A minibinder against a putative phosphoribosyltransferase from Chitinophaga

The target sequence: MEKNILFKDRQQAAESMAILLQASLMDGDAIAIGLNDEGAAMANYIGKILNIPSLELFVQKLTDPQNKDHVWGAVCEEEELYEMTQMAPQELESYLLLREKSRQDIHQKIAQQRAGEKFPDLTGKNAILITDGIKSGASVVAAIHFCKSMHAKSIVVAAPVALRSMDDNLDEADLVLIPNRMTGSYDISDFYA

The starting binder, 91 residues long: MSEEEKKELFKEIARIFKDFVNRKLDLEKQGELLAKAAKEFVEIVDYFLERGASVSEIAKALGIDENLLWAYATLAEEIERRLERLERKKR

The two are predicted to dock like this:
């Protein structure tokens, strides 16, 4: 596996993304929405730089436990579900068990980290979805669908790096800002020192 | 075209990019306008690069800072990518 360092850390990446987002300013209110632990930290930095609120949205990829490269989809809050592939009959029981466990994990995170409060309605807001990198895109697509169900005015996907093979998955976003589109077999952590 | 004329063309390109991000322009309805703006941006940047200008010198010639130049390059790339995808879907 070849290392291709792009950023010292997620804070440096967040600072770069804040510059890009500020230059791409959309009219109206915006909210920075982190899609994982690293994305939430980045969204917090970006929110401070841009003087906008930030919040984490809980999303979990549904990855085949027997094949880490095989992603079935993702679950998000409010029963939002994205199915990326059809499950073979022999996969169905594993998939359904993982899906239910992931929904329970999300419910637990809401209780523990948000005191049980629902994610706010996004009417009139530009929702900026932030993650440290995009590999399969399943979590991001689930988040896009969730933001649509919350009536976001627009949906922006912002990530410092993504694999080029997932480009078609993000068509439902209004704007996709990914300055580093990489080819090859990488993990997202490979791009950070 | 003079460097002052390129600077004025860039101002129009920047207005088009801003209208795009604010959804005042649509990829399907204004695809030719957006394609032209993205192409002209790349041609302006390439003109300076071919003459040995640094990113800093290009930004100065266009009357903007380096970070904004980088942002417009990212937007131009996104516009081109989306237009290419839209053309593939029509086939």
């Amino acid at each position: 596996m070849e290392k291709n360092i792009l950023f010292k850390d997620r804070q440096q990446a967040a600072e770069s993304m804040a510059i890009l987002l500020q230059a791409s300013l959309m009219d109206g209110d915006a909210i920075a929405i982190g899609l994982n632990d690293e994305g939430a930290a980045m969204a917090n930095y970006i929110g401070k730089i841009l003087n906008i609120p930030s919040l984490e949205l809980f999303v979990q990829k549904l990855t085949d436990p027997q094949n880490k490269d095989h992603v079935w989809g993702a679950v998000c809050e409010e029963e939002e579900l994205y199915e990326m592939t059809q499950m073979a009959p022999q996969e169905l029981e594993s998939y359904l068990l993982l899906r239910e466990k992931s929904r329970q994990d999300i419910h637990q995170k809401i209780a523990q980290q948000r005191a049980g409060e629902k994610f706010p309605d996004l009417t009139g807001k530009n929702a900026i979805l932030i993650t440290d990198g995009i590999k399969s895109g399943a979590s991001v697509v689930a988040a896009i669908h969730f933001c649509k169900s919350m009536h976001a005015k627009s949906i922006v996907v912002a990530a410092p790096v993504a694999l080029r093979s997932m480009d078609d998955n993000l068509d439902e976003a209004d704007l996709v800002l990914i300055p580093n589109r990489m080819t090859g077999s990488y993990d997202i952590s490979d791009f950070y020192a | 075209m003079s460097e002052e004329e390129k600077k004025e063309l860039f101002k129009e390109i920047a207005r088009i990019f801003k209208d795009f991000v604010n959804r005042k322009l649509d990829l399907e309805k204004q695809g030719e306008l957006l394609a032209k703006a993205a192409k002209e941006f790349v041609e302006i940047v390439d003109y300076f690069l071919e003459r040995g200008a640094s990113v800093s010198e290009i930004a100065k010639a266009l009357g903007i800072d380096e970070n904004l130049l980088w942002a417009y390059a990212t937007l131009a790339e996104e516009i081109e990518r989306r237009l290419e995808r839209l053309e593939r879907k029509k086939r």

The site combined a helical patch of the target around Ile19, Leu20 and Ala23, a loop through Met26 and Asp27, a strand through Leu175, and an acidic stretch from Asp167 to Asp174. The binder met it with its fourth helix, the end of its first, and the loop that followed. Every structure and outcome here was computed, and none was checked by experiment. Each mutant was compared with the best design so far, the incumbent.

We begin with L75G, in the fourth helix, where the binder's Leu75 grazed the target's Ser24, Leu175 and Leu177. The predicted affinity fell far below the incumbent's, and the mutant could not be placed with confidence. Glycine probably removed useful hydrophobic bulk and loosened the helix.

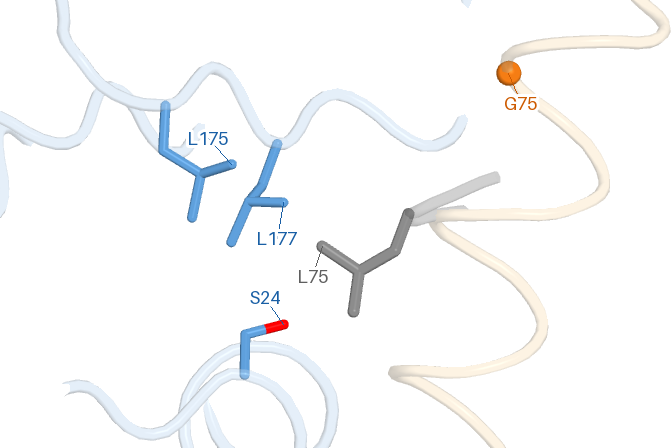
L75G overlaid on the earlier pose near the target's Ser24, Leu175 and Leu177, with the old side chain gray, the new one orange and target residues blue. Throughout, dashed lines are the polar contacts of just the one model drawn; the description keeps to bonds found in a majority of the models.

N22H changed the first helix, where Asn22 lay against the target's Met26 and Asp27 and hydrogen-bonded to the Asp27 backbone. This form was predicted to perform far worse than the incumbent. No reliable pose emerged, suggesting that a histidine ring could not stand in for the compact amide.

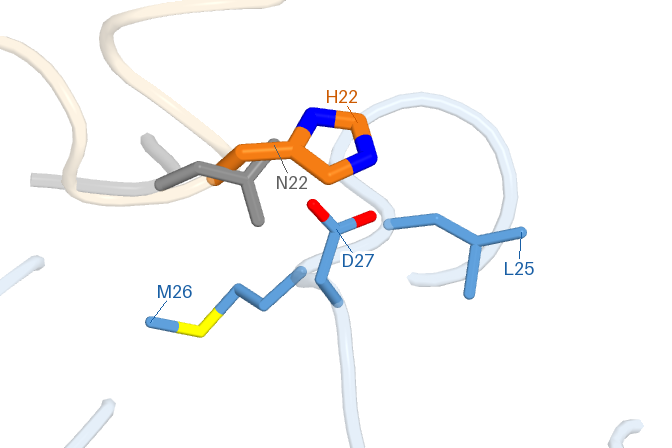
N22H overlaid on the earlier pose, beside the target's Leu25, Met26 and Asp27.

Next came A71G, which took from the fourth helix a methyl group resting on the target's Leu20. The short version: likely no change in binding. Gly71 only brushed Leu20 and Ala23, while the binder's Lys18 gained a salt bridge to Asp27. The methyl seemed dispensable, though the incumbent stayed.

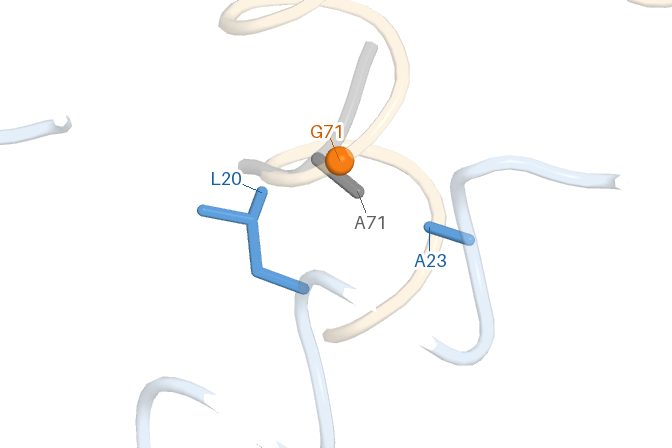
A71G with the target's Leu20 and Ala23.

L68Q put a polar amide in place of Leu68, which leaned from the fourth helix onto the target's Ala23. The variant looked, by prediction, like a far better binder, and it became the incumbent. Gln68 made only slight contact with Ala23, so the contacts did not explain the gain. Perhaps the position was exposed enough to favor a side chain comfortable in water.

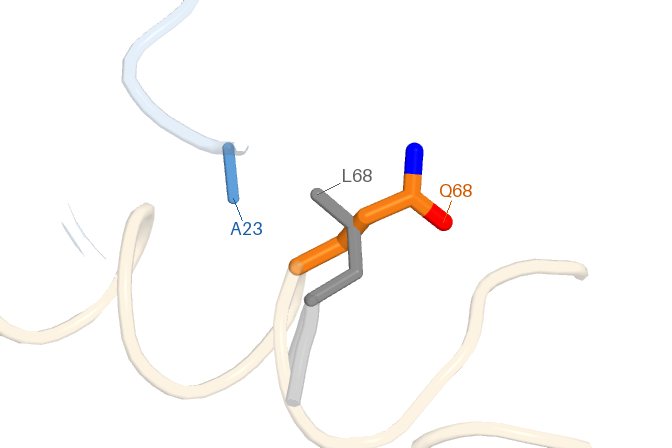
L68Q with the target's Ala23.

On that background came R23K. The binder's loop residue Arg23 hydrogen-bonded to the backbone of the target's Lys153 and lay against Asp174, forming a salt bridge. The computed affinity exceeded the incumbent's, and the replacement was kept alongside L68Q. Lys23 preserved those interactions and added contact with Ser154, while the binder's Leu75 settled against Leu175. The slimmer cation may have allowed a closer fit.

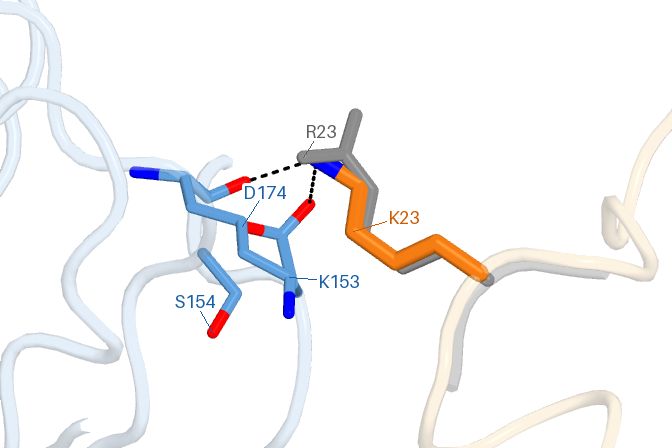
R23K with the target's Lys153, Ser154 and Asp174.

R82K made the same exchange in the fourth helix, where Arg82 hydrogen-bonded to the backbone of the target's Asp171 and Ala173. In the prediction this form performed on a par with the incumbent, and arginine stayed. Lys82 held only the bond to Ala173, and the binder's Arg85 lost its packing with Asp167. Neither loss appeared to matter much.

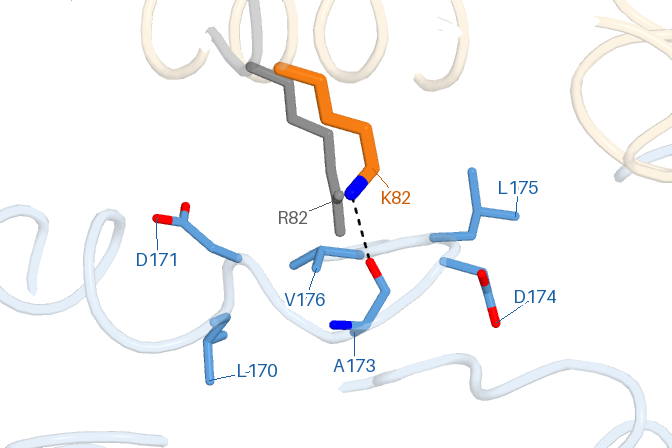
R82K with the target's Leu170, Asp171 and Ala173 through Val176.

N67D put a negative charge on a fourth-helix residue that touched the target's Ile19. In brief, binding was likely unchanged, and the mutant was set aside. Asp67 touched Ile19 too, so the shared shape probably counted for more than the charge.

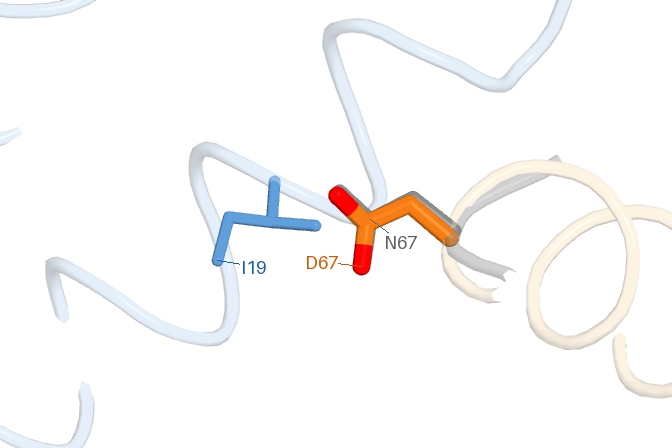
N67D with the target's Ile19.

T74V swapped a hydroxyl for a methyl on the same helix, where Thr74 sat against the target's Leu20. The modelled variant looked like neither a better nor a worse binder, and was not adopted. Val74 reached Leu177 and Pro179 as well as Leu20, but the binder's Leu75 lost its hold on Leu175. The hydrophobic gain and loss may have cancelled.

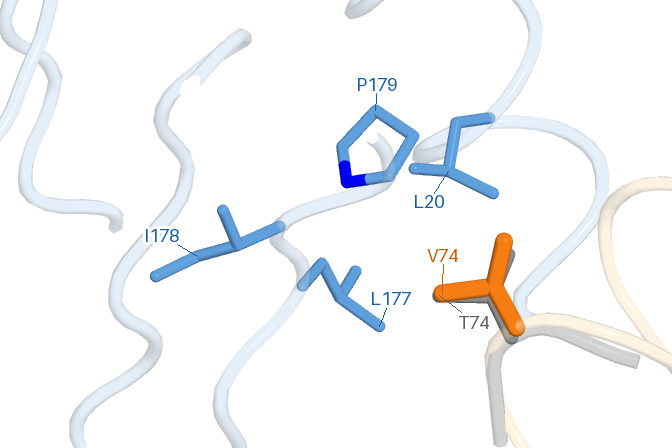
T74V with the target's Leu20, Leu177, Ile178 and Pro179.

Y72F removed the hydroxyl from Tyr72, a fourth-helix residue lying against the target's Leu25. The expected affinity about equalled the incumbent's, so tyrosine remained. Phe72 met Leu25 as well, implying that the ring supplied the contact.

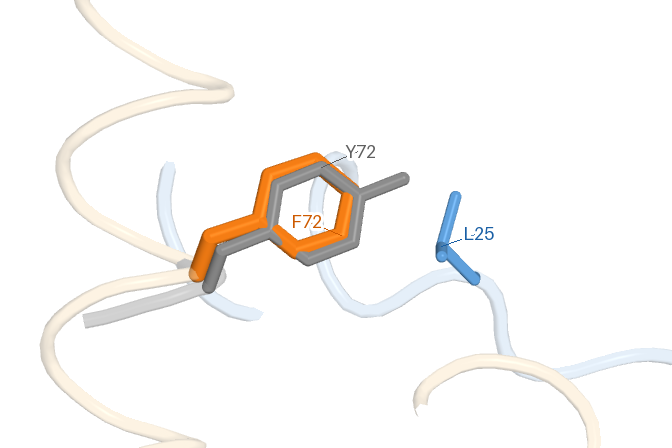
Y72F with the target's Leu25.

N22R returned to Asn22, which by now hydrogen-bonded to the backbone of the target's Leu25 and Asp27 and nestled against Met26 and Asp27. This form was predicted to perform worse than the incumbent. Arg22 kept the bond to Leu25, lay along Leu25 and Asp27, and made a salt bridge with Asp27. But the Asp27 backbone bond and the Met26 contact went, as did the packing of the binder's Leu75 on Leu175. An attractive charge apparently could not replace the short amide's fit.

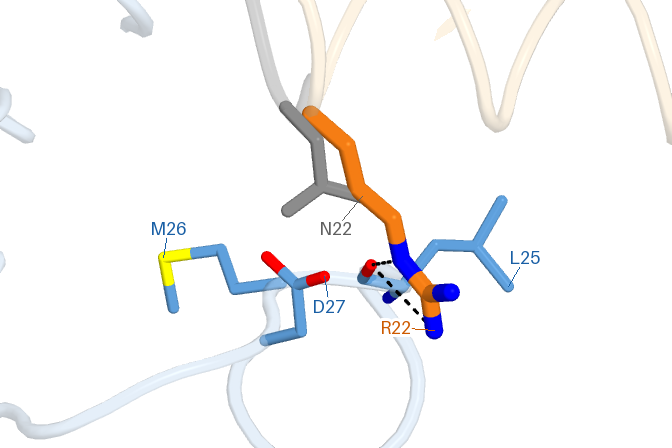
N22R with the target's Leu25, Met26 and Asp27.

V21K changed the neighboring Val21, tucked against the target's Met26 and Leu175. The short version: likely worse binding. Lys21 found no lasting partner and the binder shifted. Its Leu27 met the target's Met26 and its Ala71 met Ile19 and Leu20, but its Lys18 left Leu25, and Asn22 lost the Leu25 bond and the Met26 contact. A long, charged side chain probably did not suit this hydrophobic spot.

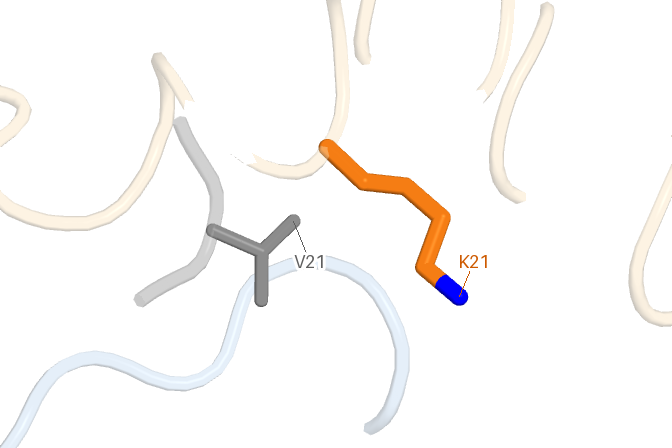
V21K with the old binder overlaid on the new pose, and no target residue near enough to draw.

Q68I put a branched hydrocarbon where Gln68 skimmed the target's Ala23. The variant looked like a worse binder in the model. Ile68 skimmed Ala23 too, so again the contacts offered no explanation. With both leucine and isoleucine behind glutamine, a preference for polarity was a reasonable inference.

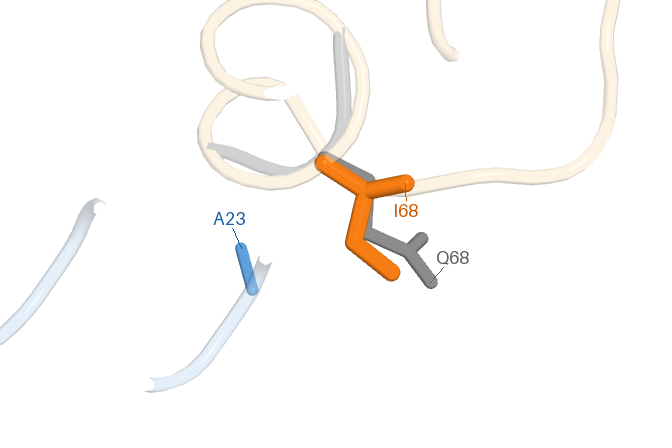
Q68I with the target's Ala23.

V21Q placed a neutral amide where Val21 met the target's Met26 and Leu175. The predicted affinity trailed the incumbent's by a wide margin. Gln21 touched Ser24 and Leu175 but lost Met26, and the binder's Leu75 slipped off Leu175. Taken with lysine, this suggested that length or polarity was a problem even without charge.

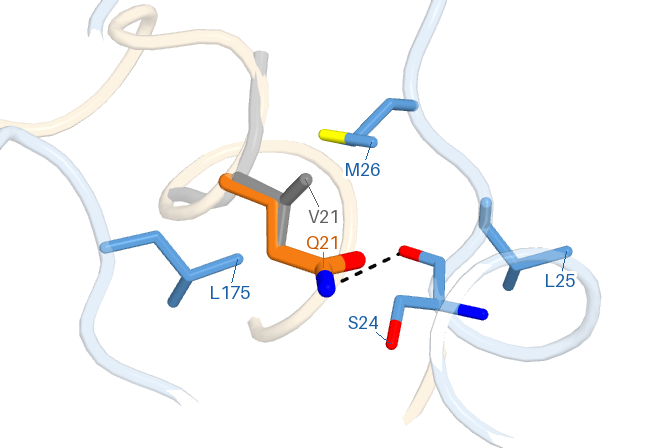
V21Q with the target's Ser24, Leu25, Met26 and Leu175.

F20V shrank Phe20, a first-helix residue in glancing contact with the target's Asp174 and Leu175. This form performed far worse than the incumbent in the prediction. Val20 made no persistent contact and the binder moved. Its Ala71, Thr74 and Glu78 gained contact with the target's Leu20, Pro179 and Leu177 respectively, but Val21 left Met26 and Leu175, and Asn22 lost its bond to Asp27. The ring may have been bracing those neighbors in position.

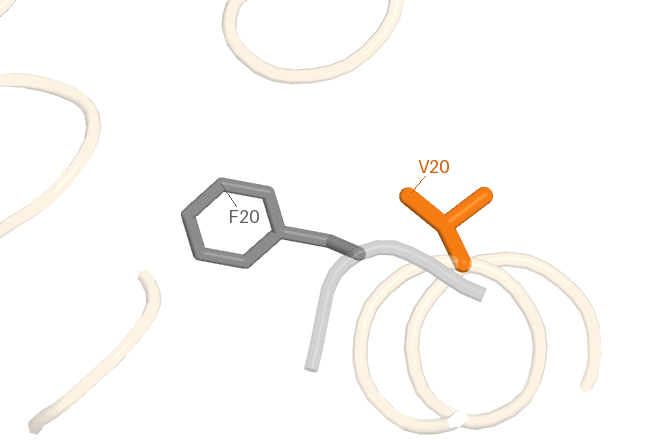
F20V with the old binder overlaid on the new pose, and no target residue near enough to draw.

N22E brought an acid to the place where Asn22 touched the target's Met26 and bonded to the backbone of Leu25 and Asp27. In short, binding was likely far worse. Glu22 lost those interactions and sat near the like charge of Asp27, while the binder's Val21 came away from Leu175. Repulsion probably contributed, but since histidine and arginine also lost ground, the common cause seemed to be losing asparagine's fit to the loop.

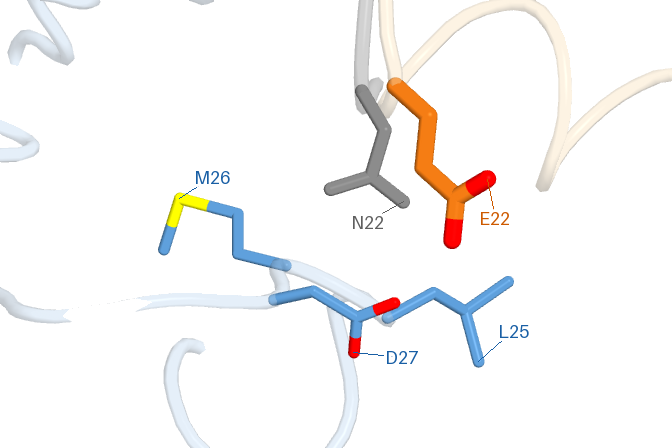
N22E with the target's Leu25, Met26 and Asp27.

The best design overall was therefore L68Q+R23K, predicted to bind far better than the start and with a confidently modelled interface.

Its sequence: MSEEEKKELFKEIARIFKDFVNKKLDLEKQGELLAKAAKEFVEIVDYFLERGASVSEIAKALGIDENQLWAYATLAEEIERRLERLERKKR

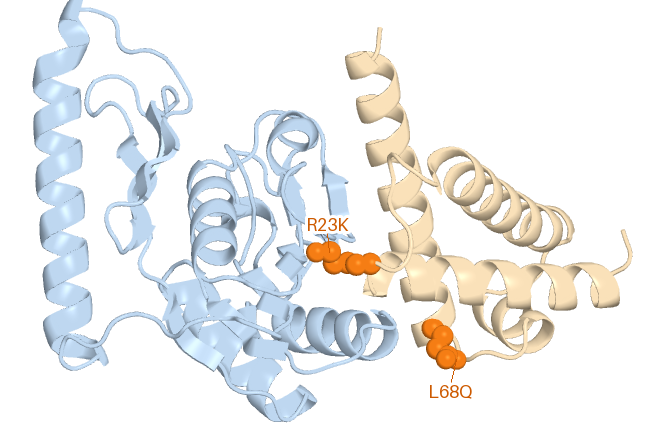
The final complex, with the target pale blue, the binder pale orange and the side chains changed by L68Q+R23K as orange spheres.

So what did this target want? The predictions favored a small hydrophobic residue at binder position 21, against the target's Met26 and Leu175, and asparagine at 22 to bond with the loop backbone. They favored lysine at 23 beside Asp174, polar glutamine at 68, and hydrophobic bulk at 20 and 75, however light those contacts looked. Positions 67, 71, 72, 74 and 82 tolerated conservative replacements without gain. The binder's Trp70 on the helical patch, Glu78 paired with the target's Arg181, and Arg85 and Lys89 facing the acidic stretch also formed part of the modelled interface, but went untested. The predictions argued against shrinking 20 or 75, long polar side chains at 21, larger ones at 22, and aliphatic ones at 68.